Student: The target is the S1-like domain of protein C146.08c from Schizosaccharomyces pombe: SFDPPARLEKDQVVAKVVQLKGSALFMVVENNGQELLVEMPPKYRNKIWVRRNGFVIVDKSEFLEKDNKIDGTILYV

The starting design is a 73-residue minibinder: NEEEEIEKEIERIFFSLKSAEKQLTFFRIIVLVNRALERGENKEEVMKRVEEIVKEAGLPPAVATVMRKKLGL

A model of the two together, with the target as the first chain:
């Protein structure tokens, strides 16, 4: 059980989980309706469980300029 | 069913919030309530904390209403 951050940094957002994609990938939606494909970092796999319709904090900063298929990583569940 | 109605209301509130600060505060309330249910904390005390946060952050009263339902109060 981790405490949520006190502030969102630039490029960090709260999002709702809409689909579990498998392979530690999740489709989430921001408040503005933008869909993001996000990854659970390896260090949290099998320790933290993401649920459909739950909420997460996502960090998009490392993926802003990539043609990578992943839009961000989960920071907190 | 009631659990689905609660989840729908939480979703409605989330999409209604206009600022990142309010969205984060709502998320923190959700975490607080979920932990209270998991740990069997005193629900009335938890709800008092929720109501204080809602007031201080200027969140819609619907946040307090839905969390009261989620706690079974």
């Amino acid at each position: 059980s981790f405490d949520p951050p006190a502030r969102l940094e630039k490029d960090q957002v709260v999002a709702k989980v809409v689909q579990l994609k498998g392979s530690a990938l999740f489709m989430v939606v921001e408040n503005n309706g933008q869909e993001l494909l996000v990854e659970m970092p390896p260090k949290y796999r099998n320790k933290i469980w993401v649920r459909r319709n739950g909420f997460v904090i996502v960090d998009k900063s490392e993926f802003l300029e990539k043609d990578n298929k992943i839009d961000g990583t989960i920071l907190y569940v | 069913n009631e659990e689905e109605e609660i989840e729908k209301e939480i979703e409605r509130i989330f999409f209604s919030l206009k600022s990142a600060e309010k969205q984060l505060t709502f998320f923190r309330i959700i975490v607080l309530v979920n932990r209270a249910l998991e740990r069997g904390e005193n629900k009335e005390e938890v709800m008092k904390r929720v109501e204080e946060i809602v007031k201080e952050a200027g969140l819609p009263p619907a946040v307090a209403t839905v969390m009261r339902k989620k706690l079974g109060l």

How does it sit?

Tutor: The structures and binding changes here are all computed, not measured. From the binder's first helix, Ile10 rests on target Phe55, Glu11 forms a salt bridge with Lys16, Phe14 lies against Val14, Glu30, Asn31 and Phe55, and Phe15 covers Val29 and Asn31. From its second helix, Leu24 meets target Arg7 and Leu8, Phe27 sits among hydrophobic residues, and Arg28, Val31 and Arg35 follow the target's N-terminal loop.

Student: So if I introduce S19T, does binding go down?

Tutor: No, predicted binding goes up slightly, making this the current lead. Neither side chain at this binder loop position steadily touches the target, so contacts don't explain the gain.

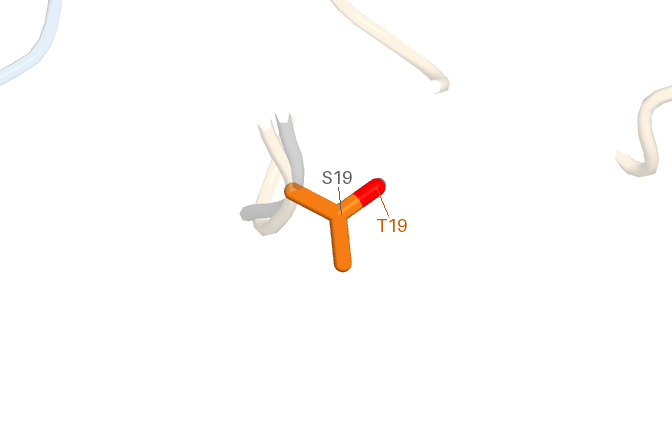
S19T, with no target residue near enough to draw; close-ups show old side chains in gray, new ones in orange and target residues in blue. The close-ups each come from a single predicted structure, whose polar contacts are dashed; some don't hold up in repeat predictions, and the text doesn't count them.

Student: Is the L17H candidate likely to gain or lose affinity?

Tutor: Likely to lose a little, so Leu17 stays. Histidine keeps this loop position's backbone hydrogen bond to target Asn31, but binder Phe14 and Phe15 lose theirs. New contacts elsewhere apparently don't compensate.

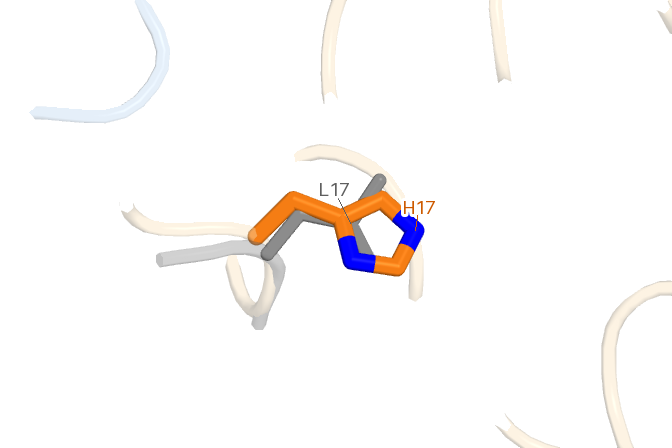
L17H, with no target residue close enough to show.

Student: Tell me whether R28V gains or loses affinity.

Tutor: Neither; predicted affinity is about the same, and Arg28 stays. Valine still touches target Pro4 but gives up arginine's hydrogen bonds to the Pro4 and Pro5 backbone, suggesting that those add little.

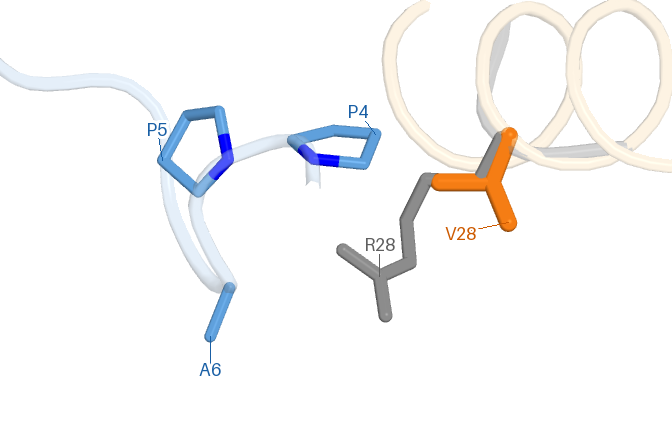
R28V beside target Pro4, Pro5 and Ala6.

Student: Would ordering F15S give me a better binder than I have now?

Tutor: No, it is predicted to be worse. Serine loses the ring's packing on target Val29 and only grazes Asn31, and the backbone hydrogen bonds from binder positions 14 and 15 to Asn31 disappear. It is probably too small to cover this surface.

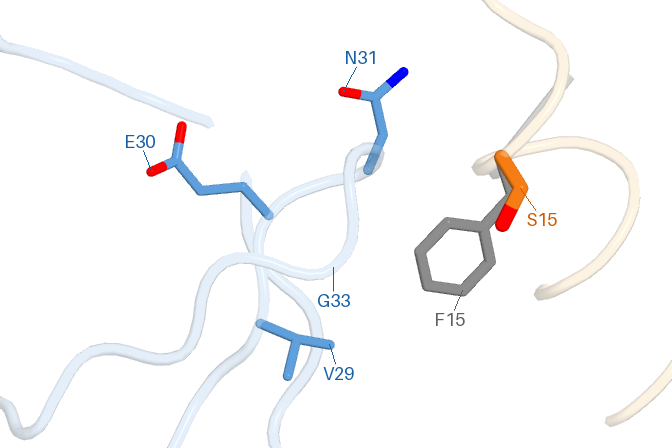
F15S with target Val29, Glu30, Asn31 and Gly33.

Student: Suppose R35I were introduced. What would happen to binding?

Tutor: It would probably weaken. Binder Arg35 forms a salt bridge with target Asp3 and a hydrogen bond to the Phe2 backbone. Isoleucine's hydrocarbon side chain can make neither and merely brushes Phe2.

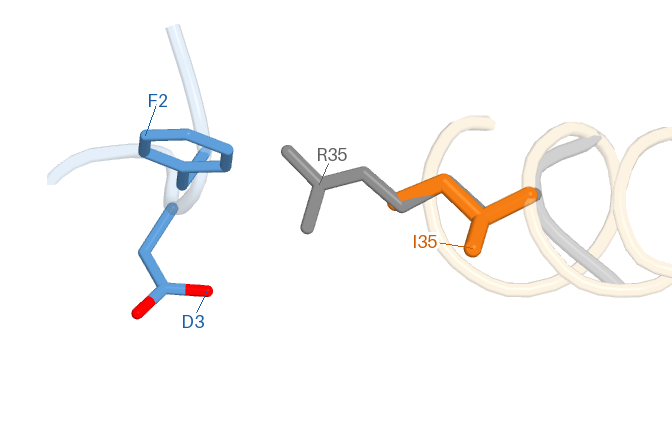
R35I near target Phe2 and Asp3.

Student: If I introduce L24E, does binding go down?

Tutor: Yes, predicted binding drops sharply, and the binder can no longer be placed reliably on the target. Leucine lies against target Arg7 and Leu8, so a plausible cause is the cost of burying a charge where a nonpolar side chain fits.

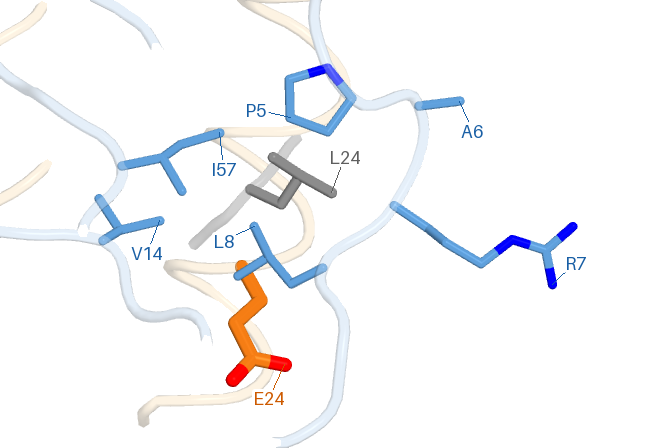
L24E with target residues including Arg7, Leu8, Val14 and Ile57.

Student: Assess whether F14L+F15K+L24Y+V31M is likely to gain or lose affinity.

Tutor: Likely to lose a great deal. It replaces both interface rings of the first helix, along with the second helix's Leu24 and Val31, the latter resting on target Pro4. No trustworthy bound arrangement emerges, and no single substitution can take the blame.

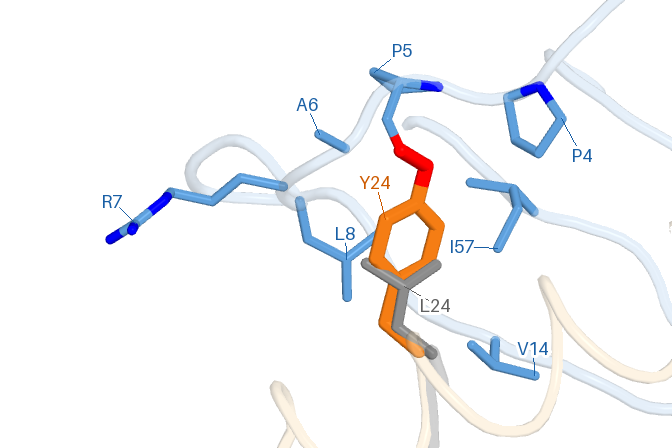
L24Y from this candidate, with target residues including Pro4, Arg7, Leu8 and Val14.

Student: Does R35M gain or lose affinity?

Tutor: It loses predicted affinity. Methionine is long and flexible like arginine, yet it misses the polar contacts with target Phe2 and Asp3 and scarcely reaches Ser1. Length alone seems insufficient. The current lead still carries only S19T.

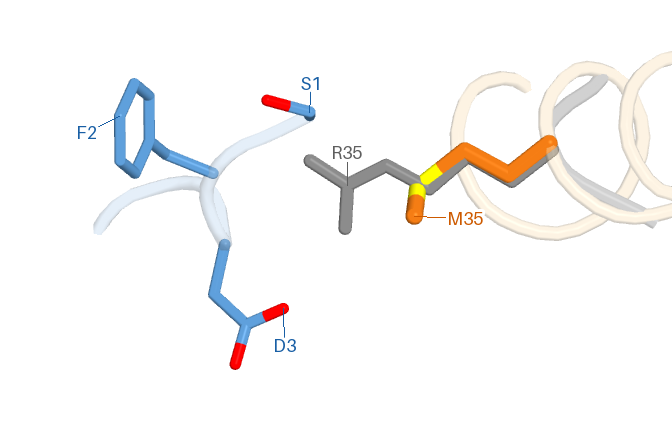
R35M near target Ser1, Phe2 and Asp3.

Student: Would ordering E11S give me a better binder?

Tutor: Yes, a better one is predicted, and E11S joins S19T in the current lead. On the first helix, serine trades the salt bridge with target Lys16 for a hydrogen bond while staying against that lysine. Exposed salt bridges often yield little net energy, and a short polar side chain may be cheaper to hold in place.

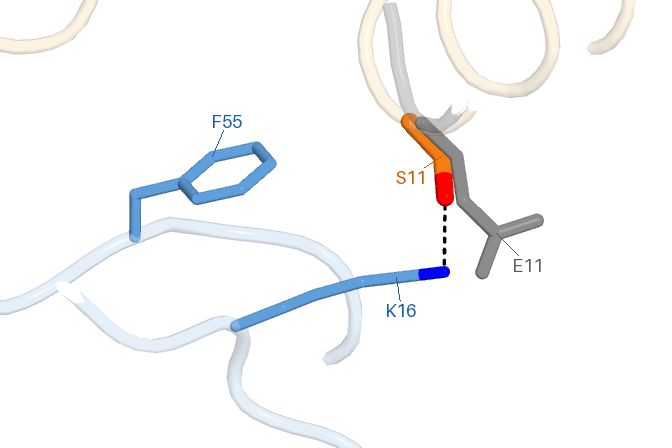
E11S with target Lys16 and Phe55.

Student: Suppose I put in F27H. What happens to binding?

Tutor: It probably weakens. Binder Phe27 contacts target Pro4, Val14, Phe55, Val56, Ile57, Tyr76 and Val77. Histidine adds a hydrogen bond to the Phe55 backbone but loses Pro4, Val56 and Val77. This greasy patch seems to prefer the larger, nonpolar ring.

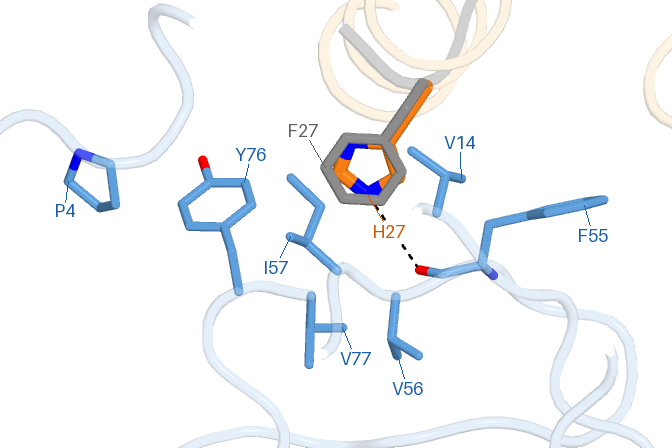
F27H among target residues including Pro4, Val14, Phe55, Ile57 and Tyr76.

Student: So if I introduce I6V+F15R+I30V+R35E, does binding go down?

Tutor: Yes, it is expected to drop. Binder position 6 has no steady target contact, and Val30 keeps isoleucine's contact with target Phe55. Arg15, however, loses target Val29, while Glu35 loses the bonds to Ser1, Phe2 and Asp3 and brings a like charge toward that aspartate. These two are plausible causes, though neither is isolated.

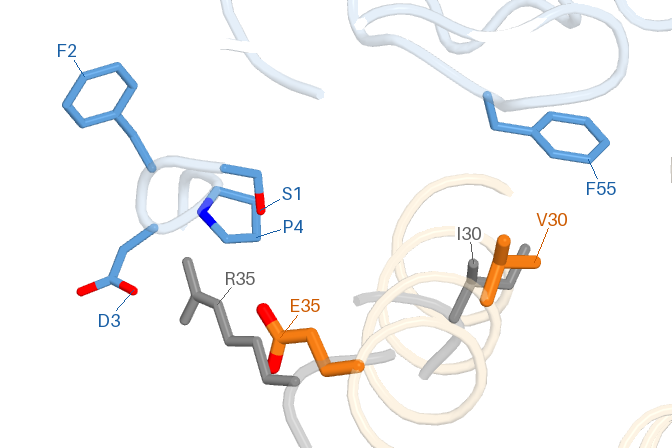
R35E and I30V with target Ser1, Phe2, Asp3, Pro4 and Phe55.

Student: Is R35Q likely to gain or lose affinity?

Tutor: Likely neither; affinity probably holds, and Arg35 stays. Glutamine also gives up the bonds to target Ser1, Phe2 and Asp3, so the salt bridge appears dispensable, at least in the current lead. Perhaps this site suits a neutral polar side chain better than isoleucine or methionine, although the contacts don't explain the difference.

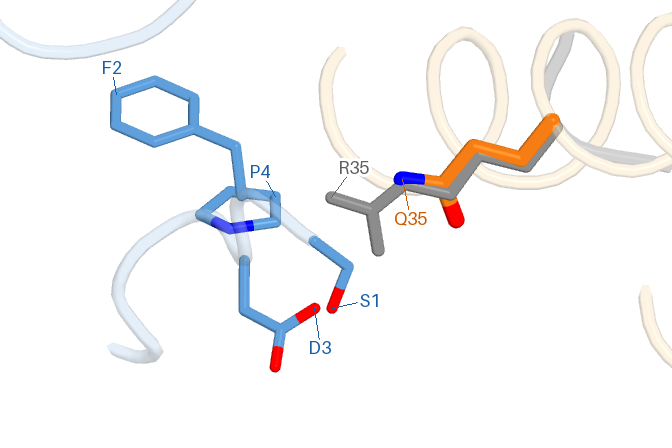
R35Q beside target Ser1, Phe2, Asp3 and Pro4.

Student: Tell me whether F15R+T19S+A20K+G72E gains or loses affinity.

Tutor: Neither; computed affinity is about level, so the current lead stands. Arg15 again loses target Val29, and binder loop positions 19 and 72 make no steady contact. On the second helix, where alanine hardly reaches target Leu8, Lys20 lies against it and hydrogen bonds to the backbone of Glu9, Lys10 and Gln12. That may offset the lost ring, but no candidate tests A20K alone.

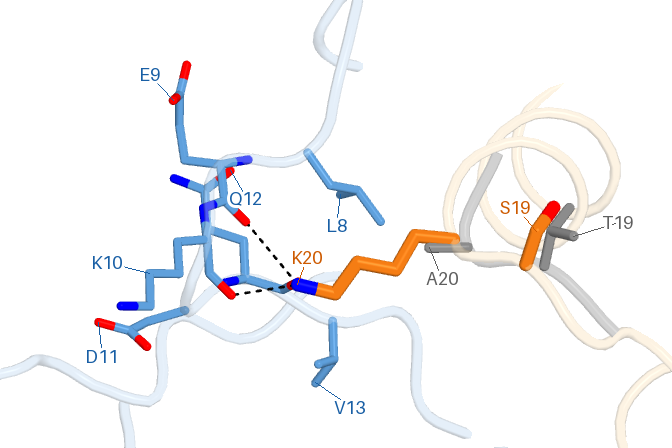
A20K and T19S with the target stretch from Leu8 to Val13.

Student: Would ordering F15M give me a better binder than the current lead?

Tutor: No, a worse one is expected. Methionine still touches target Val29 and Asn31, but binder Phe14 loses its backbone bond to Asn31, and Phe27 loses target Tyr76 and Val77. A flexible chain may seat the binder less well than a flat ring.

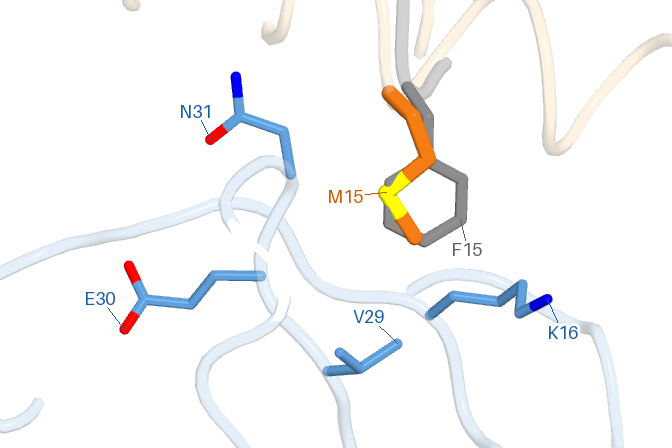
F15M with target Lys16, Val29, Glu30 and Asn31.

Student: Suppose F15L were introduced. What would happen?

Tutor: Binding would probably weaken greatly. Leucine keeps target Asn31 but loses Val29, and binder Ser11, Phe14 and Gln23 also shed contacts. Hydrophobicity alone seems inadequate here, though the contacts don't show why the penalty is so large.

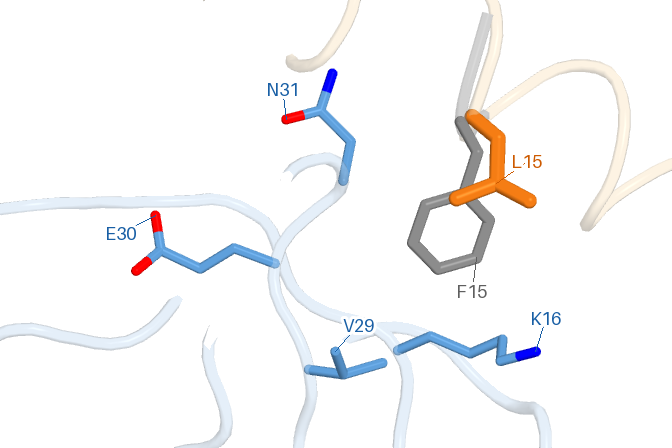
L15 of the F15L candidate with target Lys16, Val29, Glu30 and Asn31.

Student: If I introduce E2R+E3Q+Q23A+K43P, does binding go down?

Tutor: No, predicted binding rises slightly, and this becomes the current lead. On the second helix, Ala23 touches target Asn31 as glutamine does. Binder position 3 loses a glancing contact with target Arg51, while positions 2 and 43, in the first and third helices, have no steady contact either way. Binder Thr19 gains a backbone hydrogen bond to Asn31, and Phe14 loses its own but spreads onto target Ala15 and Lys16. The gain can't be assigned to any one substitution.

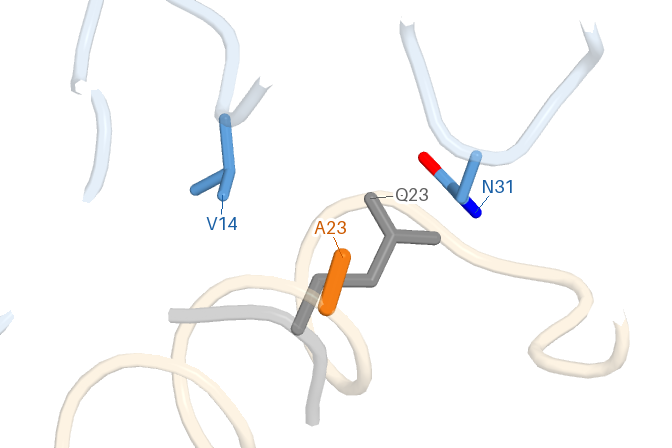
Q23A beside target Val14 and Asn31.

Student: Which design is best overall?

Tutor: The one carrying E2R+E3Q+E11S+S19T+Q23A+K43P, which has a confidently modelled interface and is predicted to bind far better than the start: NRQEEIEKEISRIFFSLKTAEKALTFFRIIVLVNRALERGENPEEVMKRVEEIVKEAGLPPAVATVMRKKLGL

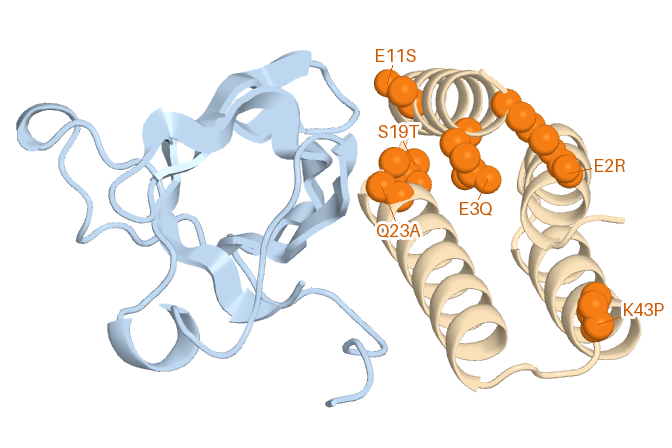
The final complex, with the target pale blue, the binder pale orange and side chains that differ from the start as orange spheres.

Student: What does this target want from a binder?

Tutor: The predictions favor hydrophobic packing from both interface helices. That means phenylalanine at binder position 15 over target Val29 and Asn31, leucine at 24 against Arg7, Leu8 and Val14, and phenylalanine at 27 in the patch around Phe55, Ile57 and Tyr76. Binder Phe14 also makes broad contact, with Ile10, Ile30 and Val31 completing the surface, though none of these is tested alone.

Around that core, they favor serine over glutamate at binder position 11, facing target Lys16, and arginine or glutamine at 35, by the target's N-terminus. The binder loop that hydrogen bonds to target Asn31 through its backbone does slightly better with Leu17 and Thr19, while position 28 accepts arginine or valine.

They argue against serine or aliphatic replacements for Phe15, a negative charge at 24, histidine at 27 and nonpolar side chains at 35. Overall, the predictions favor keeping the hydrophobic core intact and tuning the polar positions around it.